# Reading a nanobody interface, one replacement at a time

The target is the protein component of ribonuclease P from Nitrosospira multiformis.

Target sequence: MLQVFAKPNGLLHSRLGLIVAGKIERLAVNRNRVKRVLREVFRARQEDMAGLDLVMRLRCRASDRSPVQLADEARRLMIRLQQCRE

Starting nanobody, numbered sequentially along the chain: QVQLVESGGSLVQPGGSLRLSCAASGRTSSLNTIGWFRQAPGKEREFVAAIYTRSGRTNYADSAKGRFTLSRDNTKNTVYLQMNSLKPDDTAVYYCAASEEIIVDPTPDAEYYWGQGTQVTVSS

Folding the sequences together gives this model.
């Protein structure tokens, strides 16, 4: 379970922030694994997001799910974000 | 600094209609998401509907689809929630909420400016 939100930045590129709280994922190795998956999803669509500062916040423990499910959810939310913008 | 003032809450009979208004003032040009939440007695605050100010697209909770319509008057910085076919389960305090961020699938735990709330009661 992810939340995605964004703010216009006035720039020609996009920036990513990640919120993976210790109360959601207690082990640092798991937090870093989540962050790595999310950074890769963002990088793949980075040019499409120009002009936005994006934040992805983890709402539920991701270690109970496959990395593919996490990546797929992140991709879907980025597509919805673009639709909210345009 | 943004202020939100709701109006239009009332007592109506089942099957009736109401239109809620949310007037925004202050630095309203920075708002990217404006919408409505509601809270029934003994329940958690829940999402009802939102409009994204840049695209004009709307997002409705399942309980609202087909019965509620959210619209915006850009010249007055006012958002309207037209509620039709009201049911007793729609009884709640309705809160206007706004954010400077584009919030995909809004939830009550995101950061919003909140209005004071307006009571809607659906009863015979």
């Amino acid at each position: 379970m992810l939340q995605v939100f964004a703010k216009p930045n006035g720039l020609l590129h996009s920036r990513l922030g990640l919120i993976v709280a210790g109360k959601i994922e207690r082990l640092a190795v798991n937090r870093n694994r989540v962050k790595r998956v999310l950074r890769e999803v963002f990088r793949a669509r980075q040019e499409d997001m120009a002009g936005l500062d994006l934040v992805m916040r983890l709402r539920c423990r991701a270690s109970d799910r496959s990395p593919v499910q996490l990546a797929d959810e992140a991709r879907r939310l980025m597509i919805r974000l673009q639709q909210c913008r345009e | 600094q943004v202020q939100l003032v709701e109006s239009g809450g009332s007592l109506v009979q089942p099957g009736g209609s109401l239109r809620l208004s949310c007037a925004a003032s202050g630095r309203t040009s920075s708002l990217n998401t404006i919408g409505w939440f509601r809270q029934a007695p003994g329940k958690e605050r829940e999402f009802v509907a939102a409009i994204y100010t840049r695209s004009g697209r709307t997002n409705y909770a399942d309980s609202a689809k087909g019965r509620f319509t959210l619209s915006r008057d850009n010249t007055k910085n006012t958002v309207y929630l037209q509620m039709n076919s009201l049911k007793p389960d729609d009884t709640a305090v309705y809160y206007c909420a706004a954010s400077e961020e584009i919030i995909v699938d809004p939830t009550p735990d995101a950061e919003y400016y909140w209005g004071q709330g307006t009571q809607v009661t659906v009863s015979s």

All structures and binding changes here are a computer model's predictions, and none has been measured.

## CDR3 and CDR2 along the target's strands and helix

Trial 1: What does I103R do to the starting design, our first baseline? The nanobody's I103, in CDR3, rests against the target's strand residue F5.

Prediction: The calculation disfavors it. Arginine still lies against F5, but neighboring contacts shift: the nanobody's V104 loses its backbone hydrogen bond to target V4, and its D105 loses a salt bridge to R80. Swapping a strand-friendly, branched residue for a long, charged one may unsettle the loop.

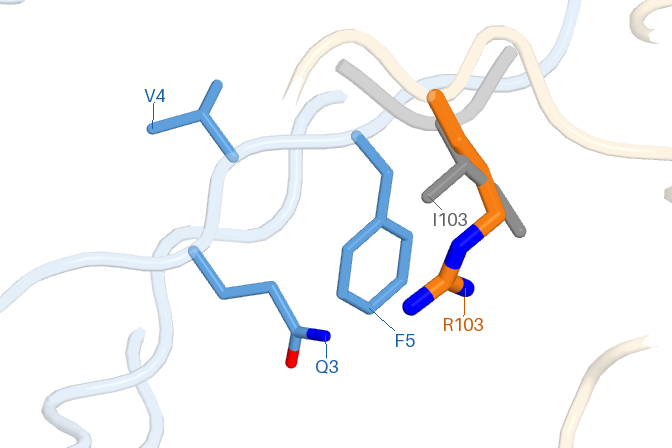
I103R beside target Q3, V4 and F5, with the old side chain in gray, the new one in orange and target residues in blue. In every panel, a dashed line is a polar contact in that particular model; the text goes by what most predictions agree on, which may be fewer bonds.

Trial 2: How does R57F fare? The nanobody's R57, in CDR2, leans on the target's helix residue Q83 and hydrogen-bonds to its backbone.

Prediction: The effect is positive, and R57F joins the baseline. Phenylalanine gives up the hydrogen bond but covers both Q83 and C84. A flat, nonpolar ring probably suits this helix end better than a flexible, charged chain.

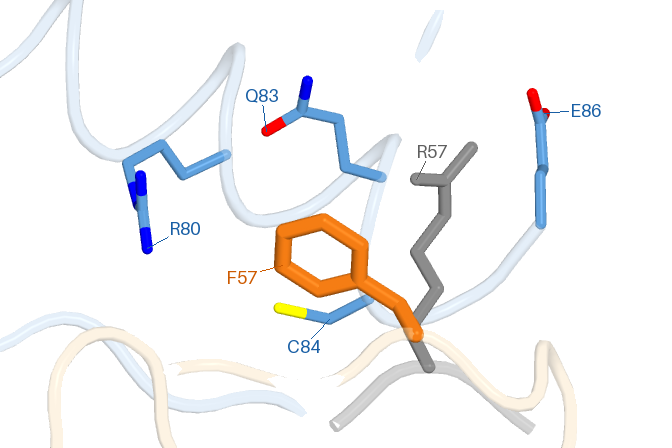
R57F with target R80, Q83, C84 and E86.

Trial 3: What happens with I102R? In CDR3, I102 pairs its backbone with target A6 and sits against L81 and R85.

Prediction: I102R is strongly disfavored. The model no longer places the nanobody with confidence, so there are no new contacts to interpret. A positive charge between a leucine and an arginine is plausibly hard to accommodate.

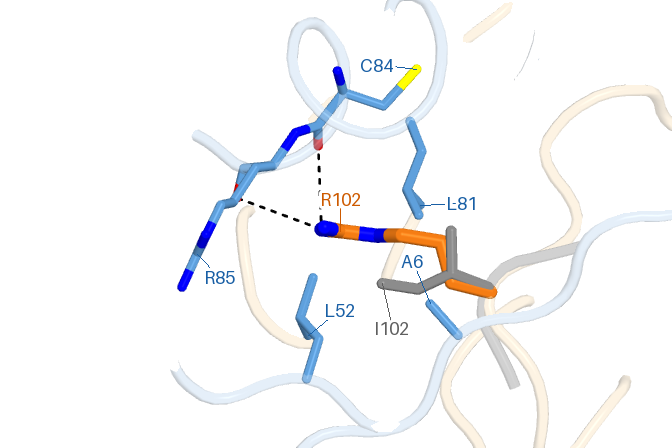
I102R with target A6, L52, L81, C84 and R85.

Trial 4: Does the extra carbon of D105E matter? The nanobody's D105 contacts L77 on the target helix and forms a salt bridge with R80.

Prediction: The calculation favors it, so it is carried forward. Glutamate bridges to R76 as well as R80 while staying against L77. Longer reach with the same charge seems to fit this basic stretch.

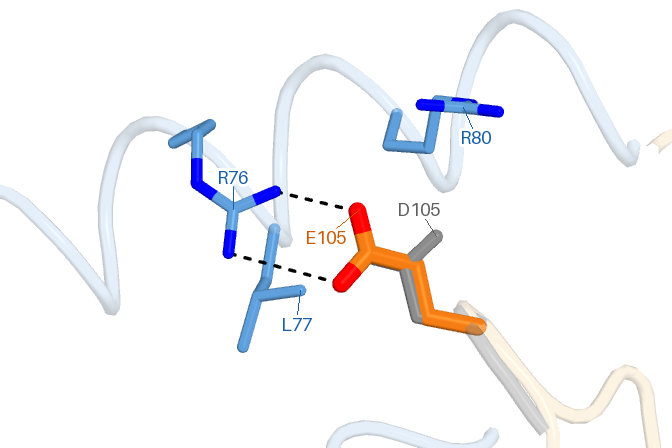
D105E with target R76, L77 and R80.

Trial 5: What comes of S55G? In CDR2, S55 hydrogen-bonds to the backbone of target C84 and lies against the terminal R85 and E86.

Prediction: The effect is neutral, and the baseline keeps serine. Glycine only grazes E86, which suggests that serine's contacts contribute little overall.

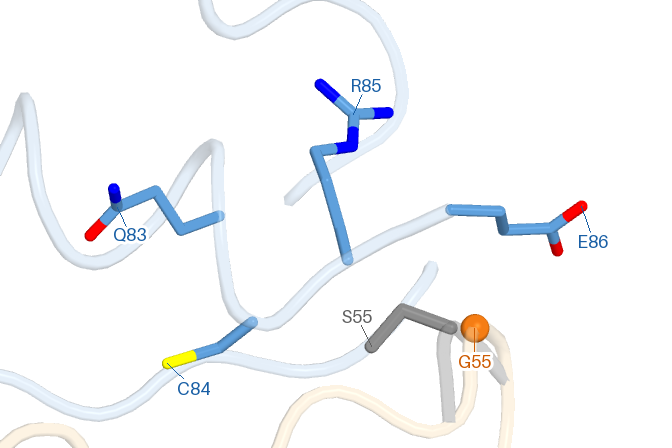
S55G with target Q83, C84, R85 and E86.

## Around the target's first strand and its C-terminal end

Trial 6: What do E101Y and A110F do together? Both are in CDR3, where E101 lies on target F5 and K7, and A110 skims target Q3 and R57.

Prediction: The pair is favored and enters the baseline. Y101 keeps the F5 and K7 contacts, while F110 settles onto Q3 and F5. The nanobody's I103 leaves F5, and its D109 loses a salt bridge to target R57. Aromatic packing around F5 may outweigh those losses, though neither replacement can be credited alone.

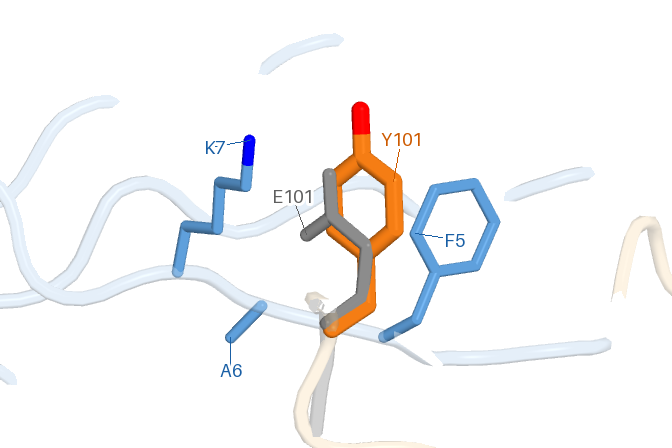
E101Y with target F5, A6 and K7.

Trial 7: How about R54S? The nanobody's R54, in CDR2, just brushes target P8.

Prediction: The calculation is essentially indifferent, and arginine stays. Serine makes no lasting contact, consistent with a position at the margin of the interface.

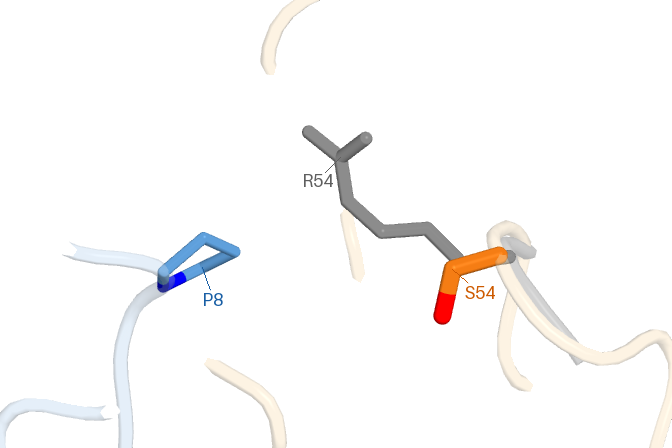
R54S near target P8.

Trial 8: What is the effect of F110V? The nanobody's F110 covers target Q3 and F5.

Prediction: It is negative, and the baseline holds. Valine only grazes Q3 and misses F5, although the nanobody's I103 returns to that ring. Reaching F5 from position 110 appears to need a larger side chain.

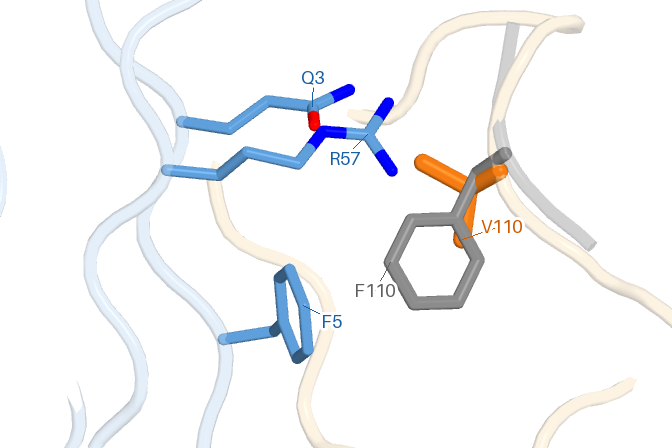
F110V with target Q3, F5 and R57.

Trial 9: Where do R54Q and T107V lead? The nanobody's R54 makes glancing contact with target P8, as does T107, in CDR3, with Q3.

Prediction: Little changes, and neither is kept. Q54 has no steady partner, and V107 only skims target Q3 and R59. Both positions look peripheral in this baseline.

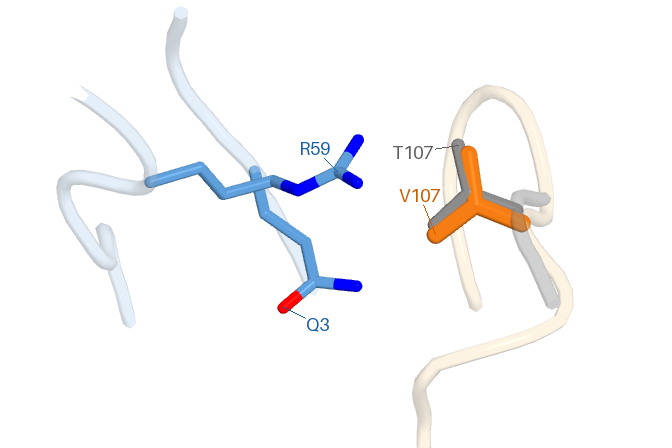
T107V with target Q3 and R59.

Trial 10: What follows from Y52S with R54K? In CDR2, Y52 rests on target C84, while R54 brushes P8.

Prediction: The calculation disfavors the pair, which is dropped. S52 still touches C84 and adds a hydrogen bond to its backbone, while K54 finds no stable contact. Since position 54 has tolerated other replacements, losing the tyrosine is the likelier cause, though this trial does not isolate it.

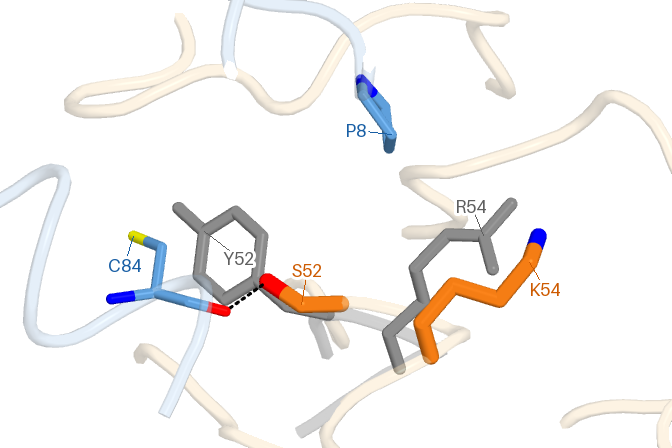
Y52S and R54K with target P8 and C84.

Trial 11: How does S55Q compare with the baseline? The nanobody's S55 bonds to the target's C84 backbone and touches R85 and E86.

Prediction: Its effect is negative, so serine remains. Glutamine retains only the R85 contact, and the nanobody's F110 comes away from Q3. Glycine also lacked the hydrogen bond and was tolerated, so the added bulk is a more plausible explanation.

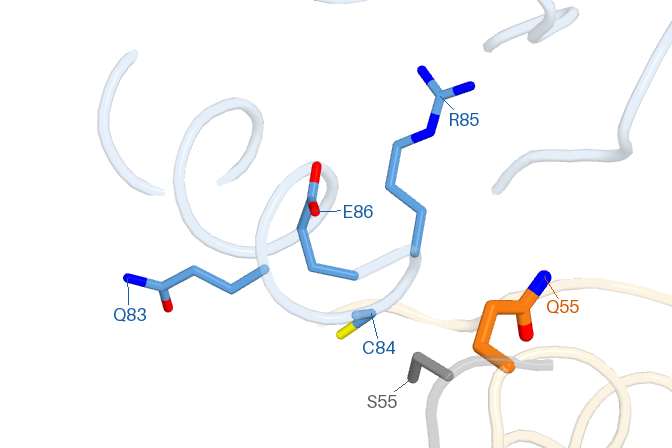
S55Q with target Q83, C84, R85 and E86.

## CDR3 contacts and the neighboring loops

Trial 12: What about E105W plus F110L? In the current baseline, E105 pairs with target R76 and touches L77, while F110 lies over Q3 and F5.

Prediction: The effect is strongly negative, and both are discarded. L110 still contacts Q3 and F5, but W105 loses the salt bridge and merely skims Q3, L77 and R80. The nanobody's V104 also leaves L77, and its D109 no longer pairs with target R59. Lost charge pairing probably contributes, though the leucine may share responsibility.

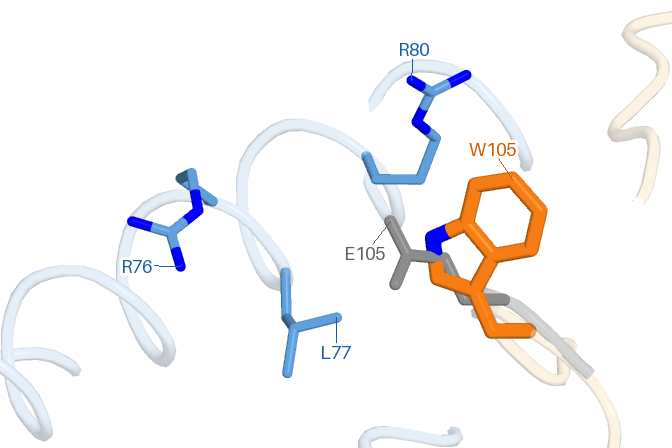
E105W with target R76, L77 and R80.

Trial 13: Does N32E make a difference? The nanobody's N32, in CDR1, sits at the edge of target P8.

Prediction: The result is about level, so the baseline stands. Glutamate lies more fully against P8, but proline offers no charge to pair with, which may be why the closer contact brings no gain.

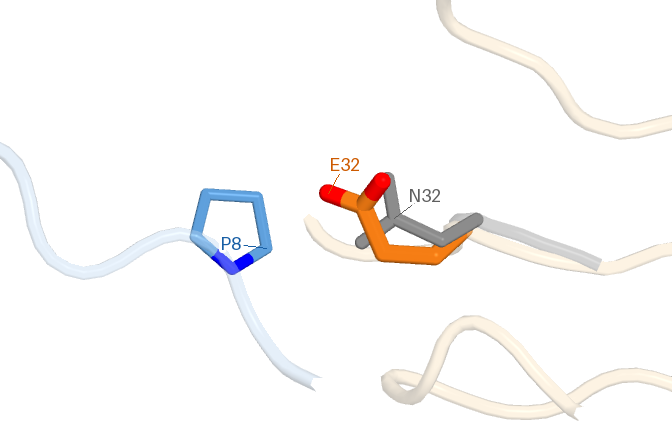
N32E near target P8.

Trial 14: How is I102M received? The nanobody's I102 bonds backbone to backbone with target A6 and rests on L81.

Prediction: It is neither favored nor disfavored, and isoleucine stays. Methionine preserves the backbone bond and trades L81 for contacts with target A6, L52 and R85. This site seems to accept another flexible way of filling it, given a nonpolar side chain.

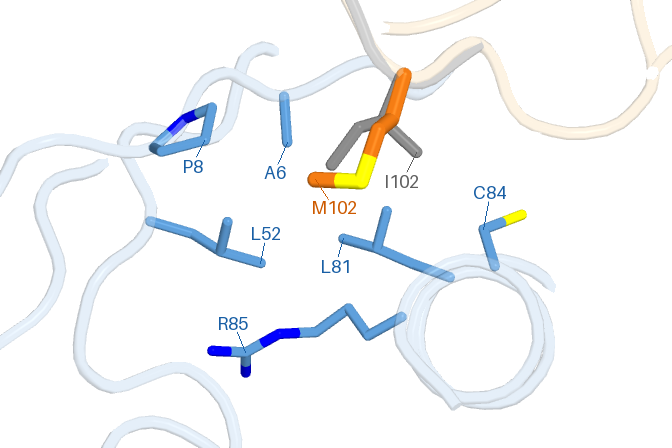
I102M with target A6, P8, L52, L81, C84 and R85.

## The rings facing C84 and F5, and their neighbors

Trial 15: What results from Y52G with Y101N? These nanobody tyrosines contact the target at C84 and at F5 and K7, respectively.

Prediction: The calculation strongly disfavors the combination, and it is set aside. G52 has no lasting target contact, while N101 still meets F5 and K7 with a smaller, more polar side chain. Reduced packing at either site, or both, could account for the drop.

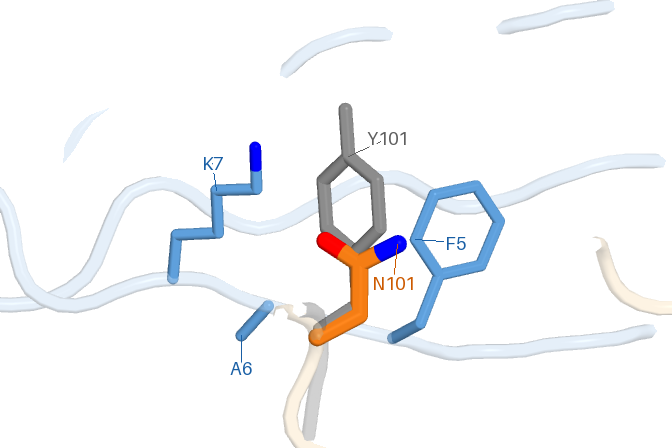
Y101N with target F5, A6 and K7.

Trial 16: How do Y52F and D109N fare? The nanobody's Y52 lies on target C84, and D109, in CDR3, forms a salt bridge with target R59.

Prediction: Their joint effect is negative, leaving the baseline unchanged. F52 stays on C84. N109 touches R59 and makes a backbone hydrogen bond with it, but the charge pairing is gone. That loss could matter, although it cannot be separated from the change at 52.

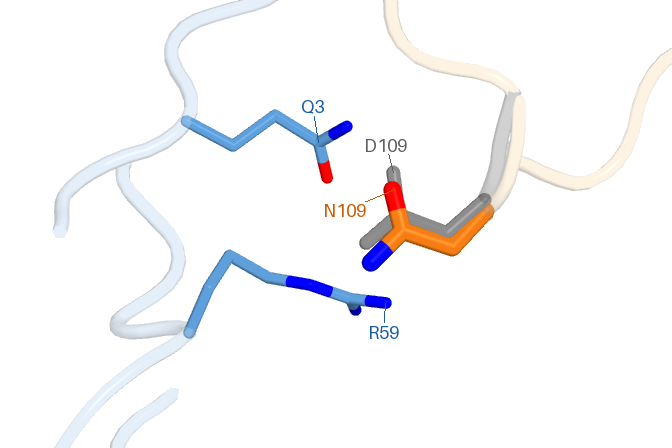
D109N with target Q3 and R59.

Trial 17: What does Y52F do alone? It removes only the hydroxyl from the nanobody ring resting on target C84.

Prediction: It is disfavored, so tyrosine remains. Phenylalanine still meets C84, and the contacts do not explain the difference. The result also means the previous decline cannot simply be assigned to D109N.

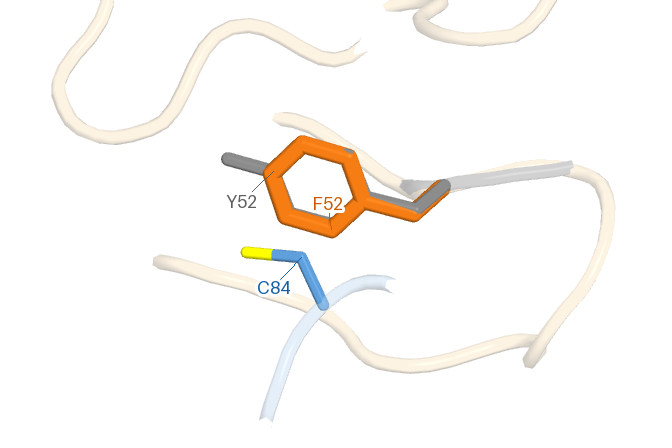
Y52F beside target C84.

Trial 18: What happens when F57E accompanies Y101F? The nanobody's F57 covers target Q83 and C84, and Y101 lies along F5 and K7.

Prediction: The effect is negative, and neither is adopted. F101 keeps tyrosine's partners, whereas E57 only grazes Q83, and the nanobody's N59 loses its hydrogen bond to target R80. Uncovering the helix end is a likely cause, in line with trial 2, but a role for Y101's hydroxyl remains possible.

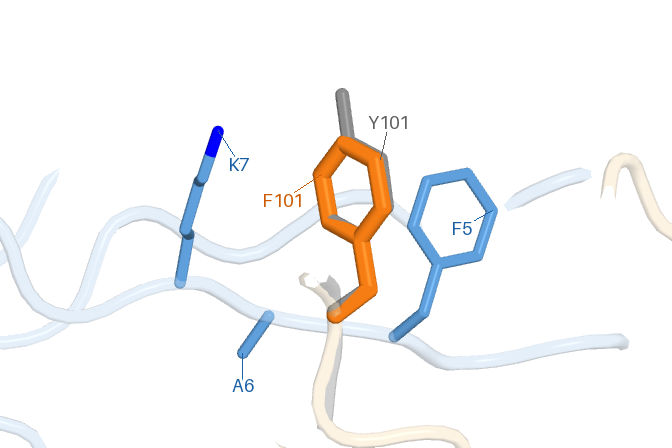
Y101F with target F5, A6 and K7.

Trial 19: How does I102H do? The nanobody's I102 combines a backbone bond to target A6 with side-chain packing against L81.

Prediction: The calculation disfavors it, and the baseline is retained. Histidine keeps the backbone bond but loses L81 without gaining methionine's alternative contacts, and the nanobody's F110 slips off Q3. Together with the arginine and methionine results, this points to a preference for nonpolar side chains here.

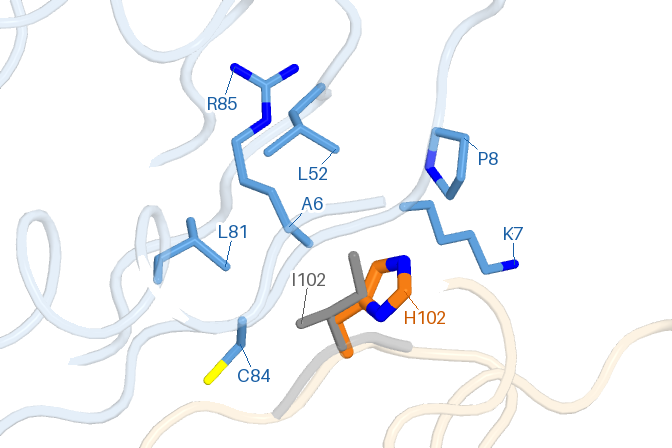
I102H with target A6, K7, P8, L52, L81, C84 and R85.

## What this target wants

The best design is the baseline reached in trial 6, carrying R57F, E101Y, D105E and A110F. The calculation strongly favors it over the start and is confident in its modelled interface.

Final nanobody: QVQLVESGGSLVQPGGSLRLSCAASGRTSSLNTIGWFRQAPGKEREFVAAIYTRSGFTNYADSAKGRFTLSRDNTKNTVYLQMNSLKPDDTAVYYCAASEYIIVEPTPDFEYYWGQGTQVTVSS

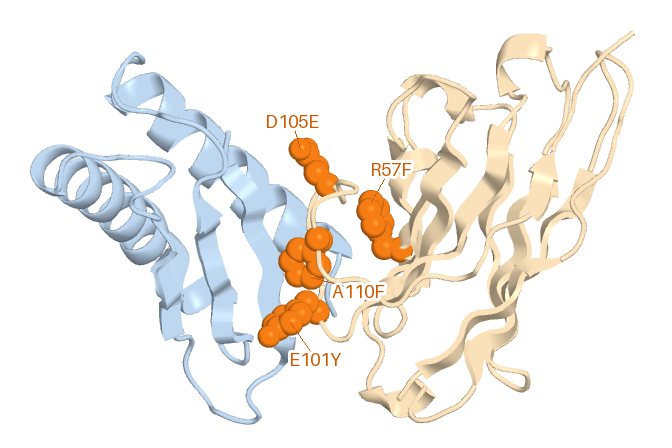
The final complex, with the target in pale blue, the nanobody in pale orange and side chains that differ from the start as orange spheres.

The predictions favor a CDR3 that runs along the target's first strand, with I102 and V104 bonding to the backbone of A6 and V4 while their side chains meet the helix around L81. Position 102 suits isoleucine or methionine, and 103 prefers isoleucine to arginine. Aromatic residues at 101 and 110 are favored as a pair around target F5, with phenylalanine ahead of valine at 110.

Acidic nanobody residues meet the surrounding positive charges: E100 with target K7, E105 with R76 and D109 with R59. The clearest evidence is at 105, where glutamate is favored over aspartate. In CDR2, the predictions favor tyrosine at 52 and phenylalanine at 57 against target C84, with a small residue at 55. Nanobody positions 32, 54 and 107 appear tolerant of the replacements tried.

The calculations argue against arginine or histidine at 102, arginine at 103 and glutamine at 55, and against giving up Y52 or the rings at 57 and 110.